A proline at the very start of a helix is the landmark of this site on DevR (DosR), a bacterial transcriptional regulator. Beyond it runs a strip of alanine, valine and leucine side chains, bordered by charged residues.

Target sequence: MSDPKTKSSSSFAIRIAIVDDHPAVREGLALLLHPKGIVVCAEAGSCEEALPAVLREKPDVVLVDLSLGSEDGTALLEKLHNNHFPSLVYSMYEDGRKITDAFLAGAQGYVTKREVHGVLVHAIAEVAQGRRYVSPRAAVALAEYAVSRPKDNPLTELSVQEQQVYRLLEQGKSTRSIAEAMGISVRTVESYCERICVKLDLEGMRALRIFAESHHSEFR

Starting minibinder, 63 residues: MDEESKRNLLEAIGYLLERLGPDDPEAIAFVFLRDAAGAATDEDWERIQRVIISALMDAVEAQ

A model of the two together, with the target as the first chain:
């Protein structure tokens, strides 16, 4: 490895893809980022357009707006993660549940649209270097969410990955479908299910499925 | 908020992190909060203060 400074950023432009269904927003972001040495090498207006463009252009970071049409973009985040492209979410959503869901889907960073002008360049640089980044507003929302959850509710004792497995069980998903959605093995999903059973004091997978499906409306 | 108050709040995060396990969602969130604080606005700092105080009160009650 030669000079890390030369390898990491200062001698090479960071190349990004922008996924946002508003052309004017994409143009405004490009104008903001170009003077900072960040090259927009791909643009996509939809999830369907995004992955092919990313695979072709191989950006360092994929900037994703979660408000893509009727879906919030988490499926795209999962596909980018599975293909080893770091994603940075920029979003109008400032609540801890949404931010948690983005990281569960594989996002490496999260900034709010209110903060874009102040932090976006730095966030891109952090994610391009393989570090996670959470903007101040998003970090506060995460902390608020974590602190305000009831401590005596056994569902709050589930780890981040266990919560993701639990939510997919609530939807009636099979163990194989959960494994595919999370990009992990079926055996790993079974391990998470075992830990969920212990934490919820349930006697095995059948009891867990019954519990999750009958308590579906209690998760807000 | 003045700079001394901000430093005191960051020290409080350190105290909370020592009491929490590294996989605790609260600990994970506080690590992100500590790391983001340098770019926080005055409005953000007001919210940071409230969440830290809430967590400190919870820690006192757990003893």
């Amino acid at each position: 490895m030669s000079d890390p400074k030369t390898k990491s950023s200062s001698s090479f432009a960071i190349r990004i893809a922008i996924v946002d269904d508003h052309p004017a927003v994409r143009e405004g972001l490009a104008l903001l980022l170009h003077p900072k040495g960040i090259v927009v090498c791909a643009e996509a207006g939809s999830c369907e357009e995004a992955l092919p463009a990313v695979l072709r252009e191989k950006p360092d970071v994929v900037l994703v707006d979660l408000s893509l049409g009727s879906e919030d973009g988490t499926a795209l985040l999962e596909k980018l993660h599975n293909n080893h492209f770091p994603s940075l979410v920029y979003s109008m959503y400032e609540d801890g549940r949404k931010i948690t869901d983005a990281f569960l889907a594989g996002a490496q960073g999260y900034v709010t649209k209110r903060e874009v002008h102040g932090v976006l360049v730095h966030a891109i640089a952090e994610v391009a270097q393989g570090r996670r980044y959470v903007s101040p507003r998003a970090a506060v929302a995460l902390a608020e969410y974590a602190v305000s959850r009831p401590k005596d509710n056994p569902l709050t004792e589930l780890s981040v990955q266990e919560q993701q497995v639990y939510r997919l069980l609530e939807q009636g998903k099979s163990t194989r479908s959960i494994a595919e959605a999370m990009g992990i093995s079926v055996r790993t999903v079974e391990s998470y299910c075992e830990r969920i059973c212990v934490k919820l004091d349930l006697e095995g997978m059948r009891a867990l499925r019954i519990f999750a499906e009958s308590h579906h409306s209690e998760f807000r | 908020m003045d700079e001394e108050s901000k430093r005191n709040l960051l020290e409080a995060i350190g105290y909370l992190l020592e009491r929490l396990g590294p996989d605790d969602p609260e600990a994970i969130a506080f690590v992100f909060l500590r790391d983001a604080a340098g770019a926080a606005t005055d409005e953000d700092w007001e919210r940071i203060q409230r969440v830290i105080i809430s967590a400190l009160m919870d820690a006192v009650e757990a003893q």

All structures and binding outcomes here come from computation, and none has been measured. The binder lays its second and third helices along the target, from that proline, Pro136, to Val147. Residues numbered above 100 are the target's, and the others mentioned are the binder's. Each variant is compared with the working design, meaning the best one so far.

## Variant 1: position 26

The first mutation is alanine in place of Glu26, a second-helix residue that rests against the target's Ala146 and Val147 and forms a salt bridge with Lys151. Predicted binding is essentially unchanged, so the starting design stays. The alanine only grazes Ala146, which suggests that the salt bridge adds little, as is common for ion pairs exposed to water.

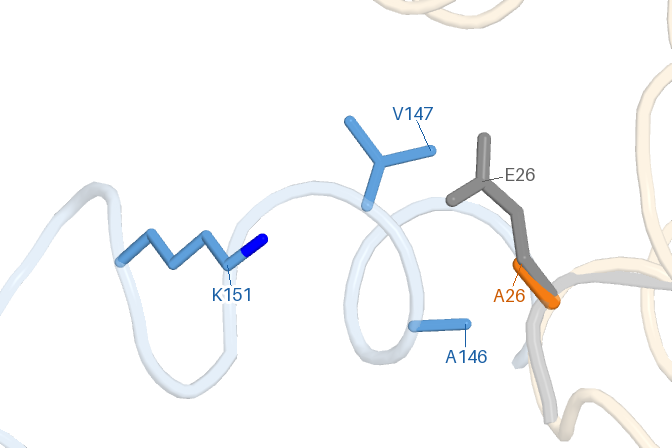
Alanine (orange) in place of Glu26 (gray), with the target's Ala146, Val147 and Lys151 in blue. The close-ups each come from a single predicted structure, whose polar contacts are dashed; the text follows the consensus of the predictions, so the two can differ.

## Variant 2: positions 26, 47 and 51

This variant combines isoleucine in place of Glu26, tyrosine in place of Arg47 and leucine in place of Val51. Glu26 has the contacts just described. On the third helix, Arg47 lies against the target's Val140 and pairs with Glu144, while Val51 touches Ala143, Glu144 and Val147.

The combination ranks worse and is dropped. No reliable pose emerges, and the blame cannot be assigned to one mutation, though losing the Glu144 pairing and crowding position 51 are both plausible costs.

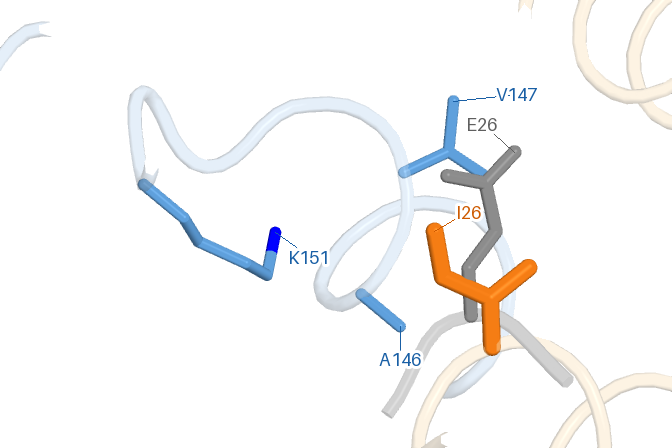
Isoleucine in place of Glu26, beside the target's Ala146, Val147 and Lys151.

## Variant 3: position 33

Next is methionine in place of Leu33, which reaches from the second helix to the target's Ala139 and Val140. Predicted binding is reduced, and leucine stays. The methionine cannot be placed with confidence, but a longer, more flexible chain may fit poorly against these small side chains.

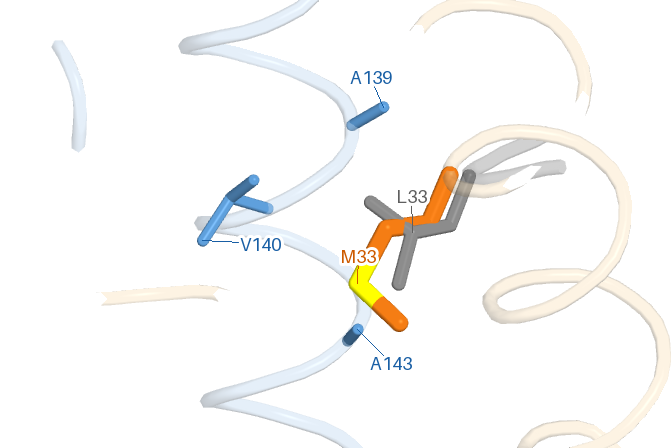
Methionine in place of Leu33, with the target's Ala139, Val140 and Ala143.

## Variant 4: position 29

Methionine in place of Ala29 enlarges a second-helix residue that sits against the target's Leu142 and Ala143. This ranks worse and is set aside. The modelled pose is uncertain; my inference is that the helices approach too closely here to admit a long side chain.

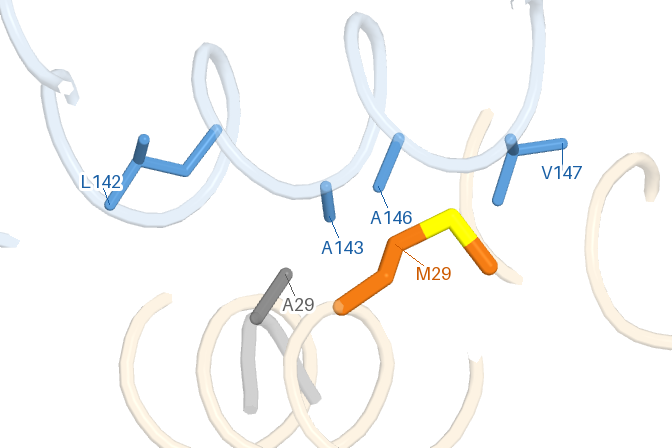
Methionine in place of Ala29, laid onto the earlier design's pose near the target's Leu142, Ala143, Ala146 and Val147.

## Variant 5: position 36

Here the second helix has glycine in place of Ala36, whose methyl group meets the target's Pro136. The result is reduced predicted binding, so alanine remains. There is no dependable pose to inspect. Glycine offers no side chain to the proline ring and tends to destabilize helices, and either effect could matter.

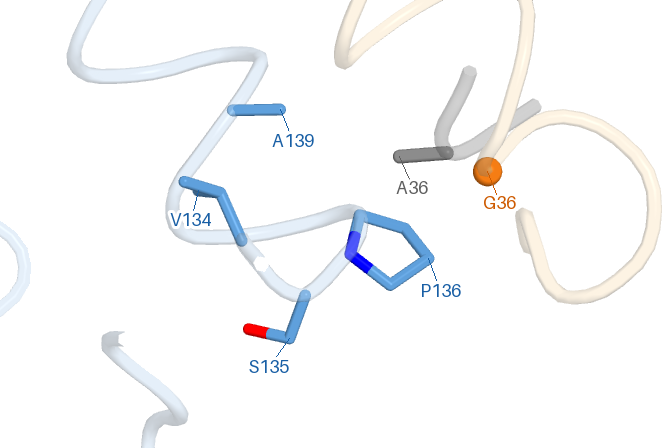
Glycine in place of Ala36, with the target's Val134, Ser135, Pro136 and Ala139.

## Variant 6: position 48

Threonine in place of Ile48 alters a third-helix contact with the target's Val140. The variant ranks worse and is not kept. Its contacts are unresolved, but a shorter side chain bearing a hydroxyl probably covers the nonpolar valine less well.

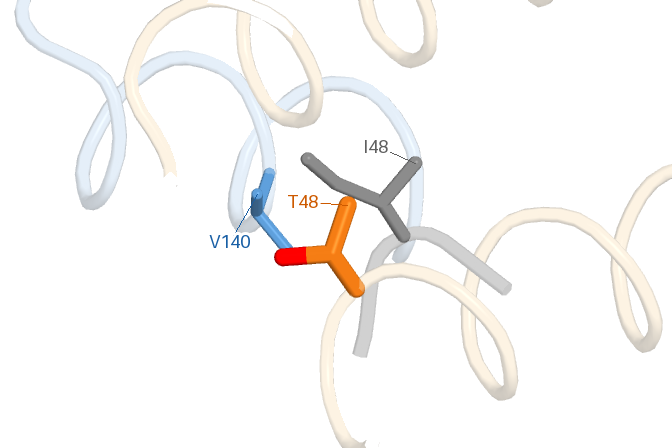
Threonine in place of Ile48, laid onto the earlier design's pose beside the target's Val140.

## Variant 7: leucine at position 47

Arg47 touches the target's Val140 and pairs with Glu144, but it also sits near the like-charged Arg137. Leucine in place of Arg47 removes both the attraction and the possible repulsion. Predicted binding is reduced, and arginine stays. Without a trustworthy pose, the tentative reading is that the salt bridge is worth more than the nearby positive charge costs.

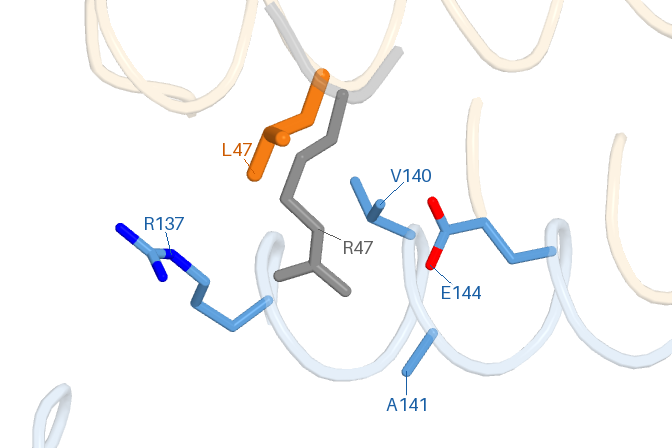
Leucine in place of Arg47, with the target's Arg137, Val140, Ala141 and Glu144.

## Variant 8: lysine at position 47

Lysine in place of Arg47 keeps a positive charge at the position facing the target's Val140 and Glu144. It ranks worse, leaving the working design as it is. Again the pose is uncertain. Charge alone seems insufficient, and arginine's reach and flat, hydrogen-bonding guanidinium group could explain its advantage over both lysine and leucine.

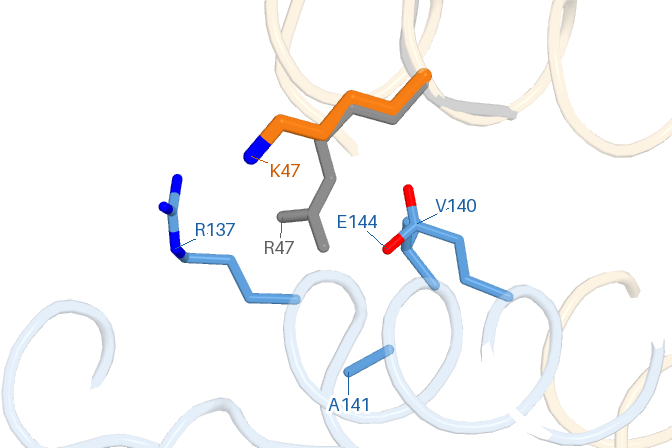
Lysine in place of Arg47, with the target's Arg137, Val140, Ala141 and Glu144.

## Variant 9: position 32

The mutation is leucine in place of Phe32, whose ring extends from the second helix to the target's Arg132, Val134 and Leu142. Predicted binding is about the same, and phenylalanine is retained. The ring may be dispensable, although this variant lacks a convincing pose to show whether leucine does the same job.

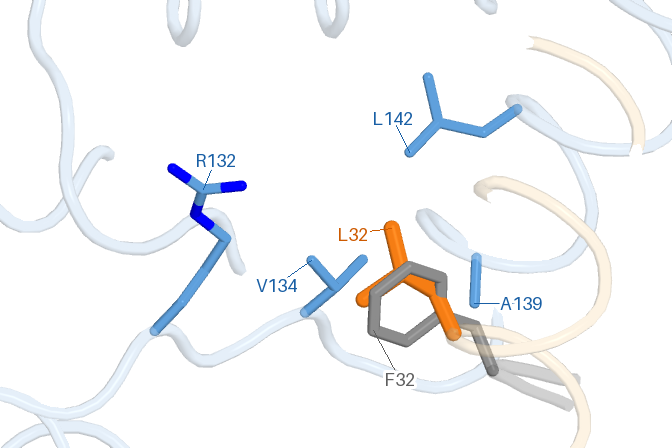
Leucine in place of Phe32, among the target's Arg132, Val134, Ala139 and Leu142.

## Variant 10: position 36

Serine in place of Ala36 adds a hydroxyl to the small residue lying against the target's Pro136. This ranks far better and becomes the working design.

Ser36 keeps the proline contact and forms a hydrogen bond to the backbone of Val134, while the binder's Ala40 now also meets Pro136. Val134 lies in a loop, where backbone groups are often free to take a partner. Serine probably suits the spot by reaching that backbone while supplying the packing that glycine lacks.

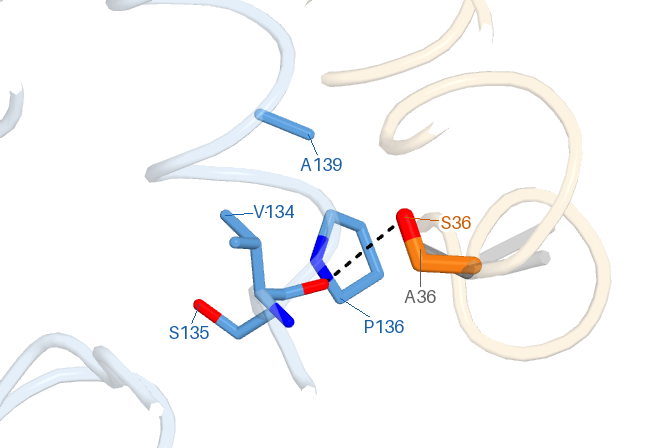
Serine in place of Ala36, with the target's Val134, Ser135, Pro136 and Ala139.

## Variant 11: position 24

Tyrosine in place of Asp24 changes a binder loop residue that has no consistent contact with the target. Predicted binding is sharply reduced, and the mutation is discarded. The binder adopts a different pose, with Tyr24 against the target's Tyr192 and Arg195. An exposed aromatic ring may favor a competing arrangement, so a new contact need not mean a better interface.

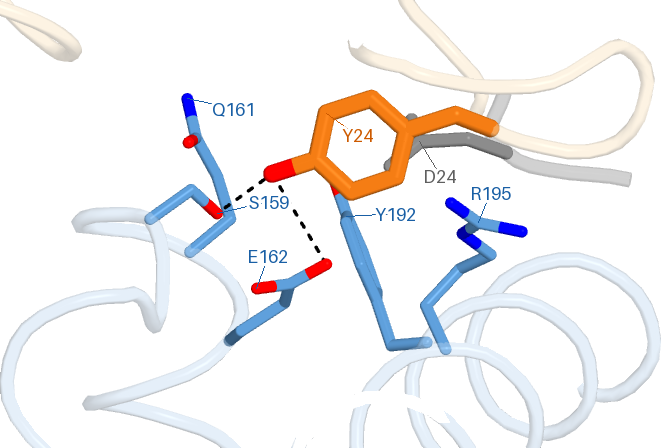
Tyrosine in place of Asp24, with the old binder laid onto the new pose near target residues including Tyr192 and Arg195.

## Variant 12: positions 26, 32 and 54

This variant carries aspartate in place of Glu26, leucine in place of Phe32 and isoleucine in place of Ser54. Beforehand, Glu26 meets the target's Ala146, Val147 and Lys151, Phe32 covers Arg132, Val134 and Leu142, and Ser54 on the third helix just brushes Val147. The set ranks worse, and none of it is carried forward.

Asp26 touches Ala146 and pairs with Arg149 and Lys151, but gives up Val147, which Ile54 now contacts. Leu32 misses Leu142, and the binder's Ala29 loses Ala143. The lost packing may outweigh the added salt bridge, though the individual effects cannot be separated.

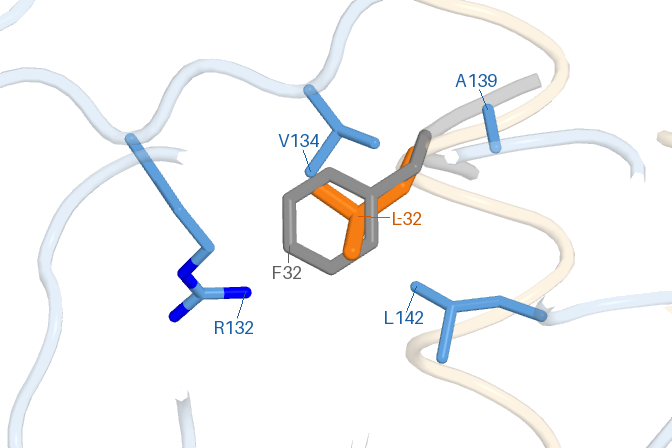
Leucine in place of Phe32, with the target's Arg132, Val134, Ala139 and Leu142.

## Variant 13: position 54

Arginine in place of Ser54 puts a long side chain where serine scarcely reaches the target's Val147. Predicted binding is improved, and Arg54 joins Ser36 in the working design. The arginine lies against Val147 with no salt bridge seen, so the gain plausibly comes from its hydrocarbon stem. Isoleucine reaches the same valine in variant 12, where the other mutations may mask any benefit.

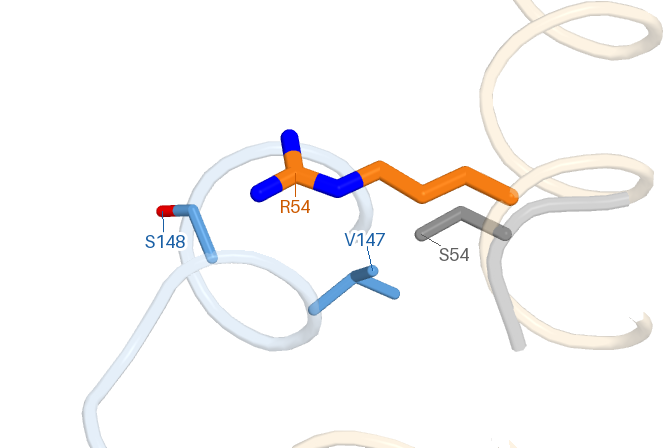
Arginine in place of Ser54, beside the target's Val147 and Ser148.

## Variant 14: position 33

Lysine in place of Leu33 brings a charge to the contact with the target's Ala139 and Val140. The variant ranks worse and is dropped. The binder shifts to another pose, in which Lys33 makes no lasting contact with the target. Burying a charge on this nonpolar patch is probably too costly.

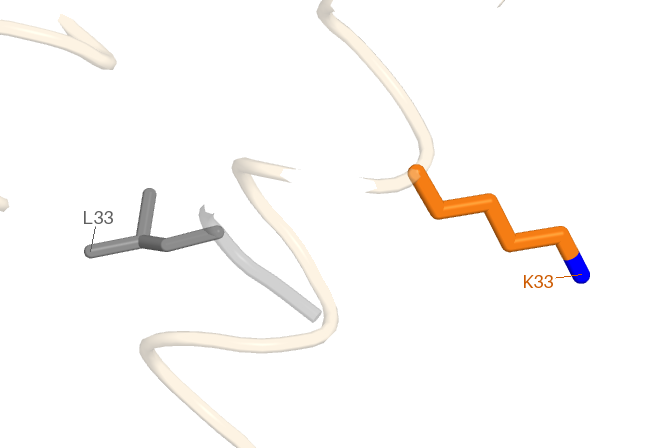
Lysine in place of Leu33, with the old binder laid onto the new pose and no target residue close enough to draw.

## Variant 15: positions 26, 33 and 52

The mutations are alanine in place of Glu26, valine in place of Leu33 and valine in place of Ile52. Glu26 contacts the target's Ala146, Val147 and Lys151, Leu33 covers Ala139 and Val140, and Ile52 on the third helix has no regular target partner. Together they rank better, and all are kept.

Val33 holds on to Ala139 and Val140, Ala26 only skims Ala146 and Val147, and Val52 still has no steady contact. Ser36 loses its hydrogen bond to Val134. These contacts do not explain the gain, and no single mutation can take the credit.

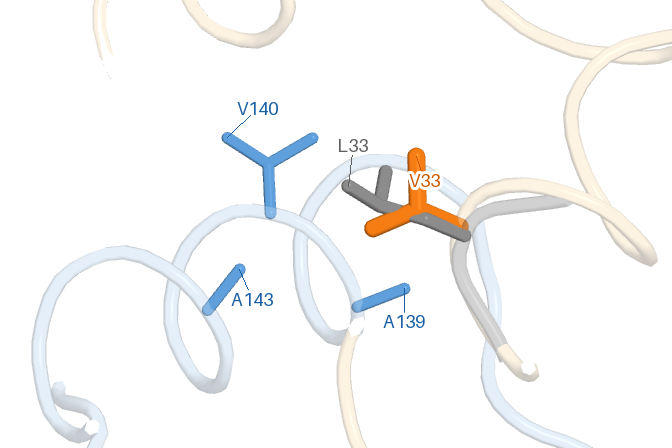
Valine in place of Leu33, with the target's Ala139, Val140 and Ala143.

## What the predictions favor

Variant 15 is the best design overall, ranking far better than the start with a confidently predicted interface. It differs from the start by Ala26, Val33, Ser36, Val52 and Arg54.

Final sequence: MDEESKRNLLEAIGYLLERLGPDDPAAIAFVFVRDSAGAATDEDWERIQRVVIRALMDAVEAQ

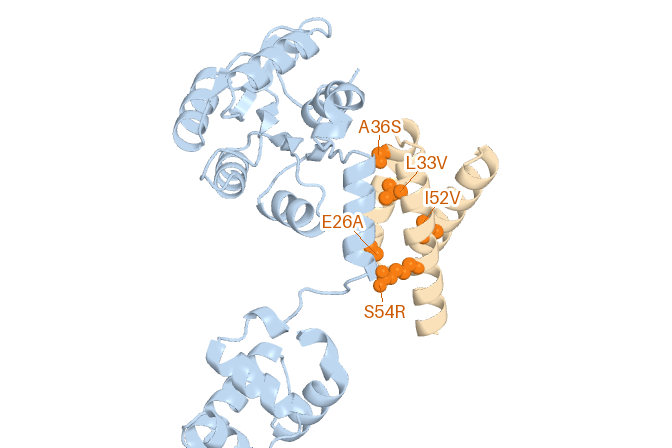
The final complex, with the target pale blue, the binder pale orange and the side chains that differ from the start as orange spheres.

The predictions favor small side chains around the target's Pro136, supplied here by Ser36, Ala39 and Ala40. Serine at 36 gives the clearest gain, although its hydrogen bond is absent from the final model. Along the target helix, they favor close nonpolar packing: alanine at 29, valine or leucine at 33, and Ile48 against Val140. Phe30, Val51, Ala55 and the long Arg54 gather around Val147, while Phe32 covers Arg132 and Val134.

Among the charged contacts, arginine at 47 facing the target's Glu144 has the best support, and the salt bridge from position 26 appears optional. The binder's Glu43 and Asp44 pair with Arg137 in the final model, and Glu43 also with Arg114, but neither position is tested.

The predictions argue against methionine at 29 or 33, lysine at 33, glycine at 36, threonine at 48, replacing Arg47, and tyrosine at loop position 24.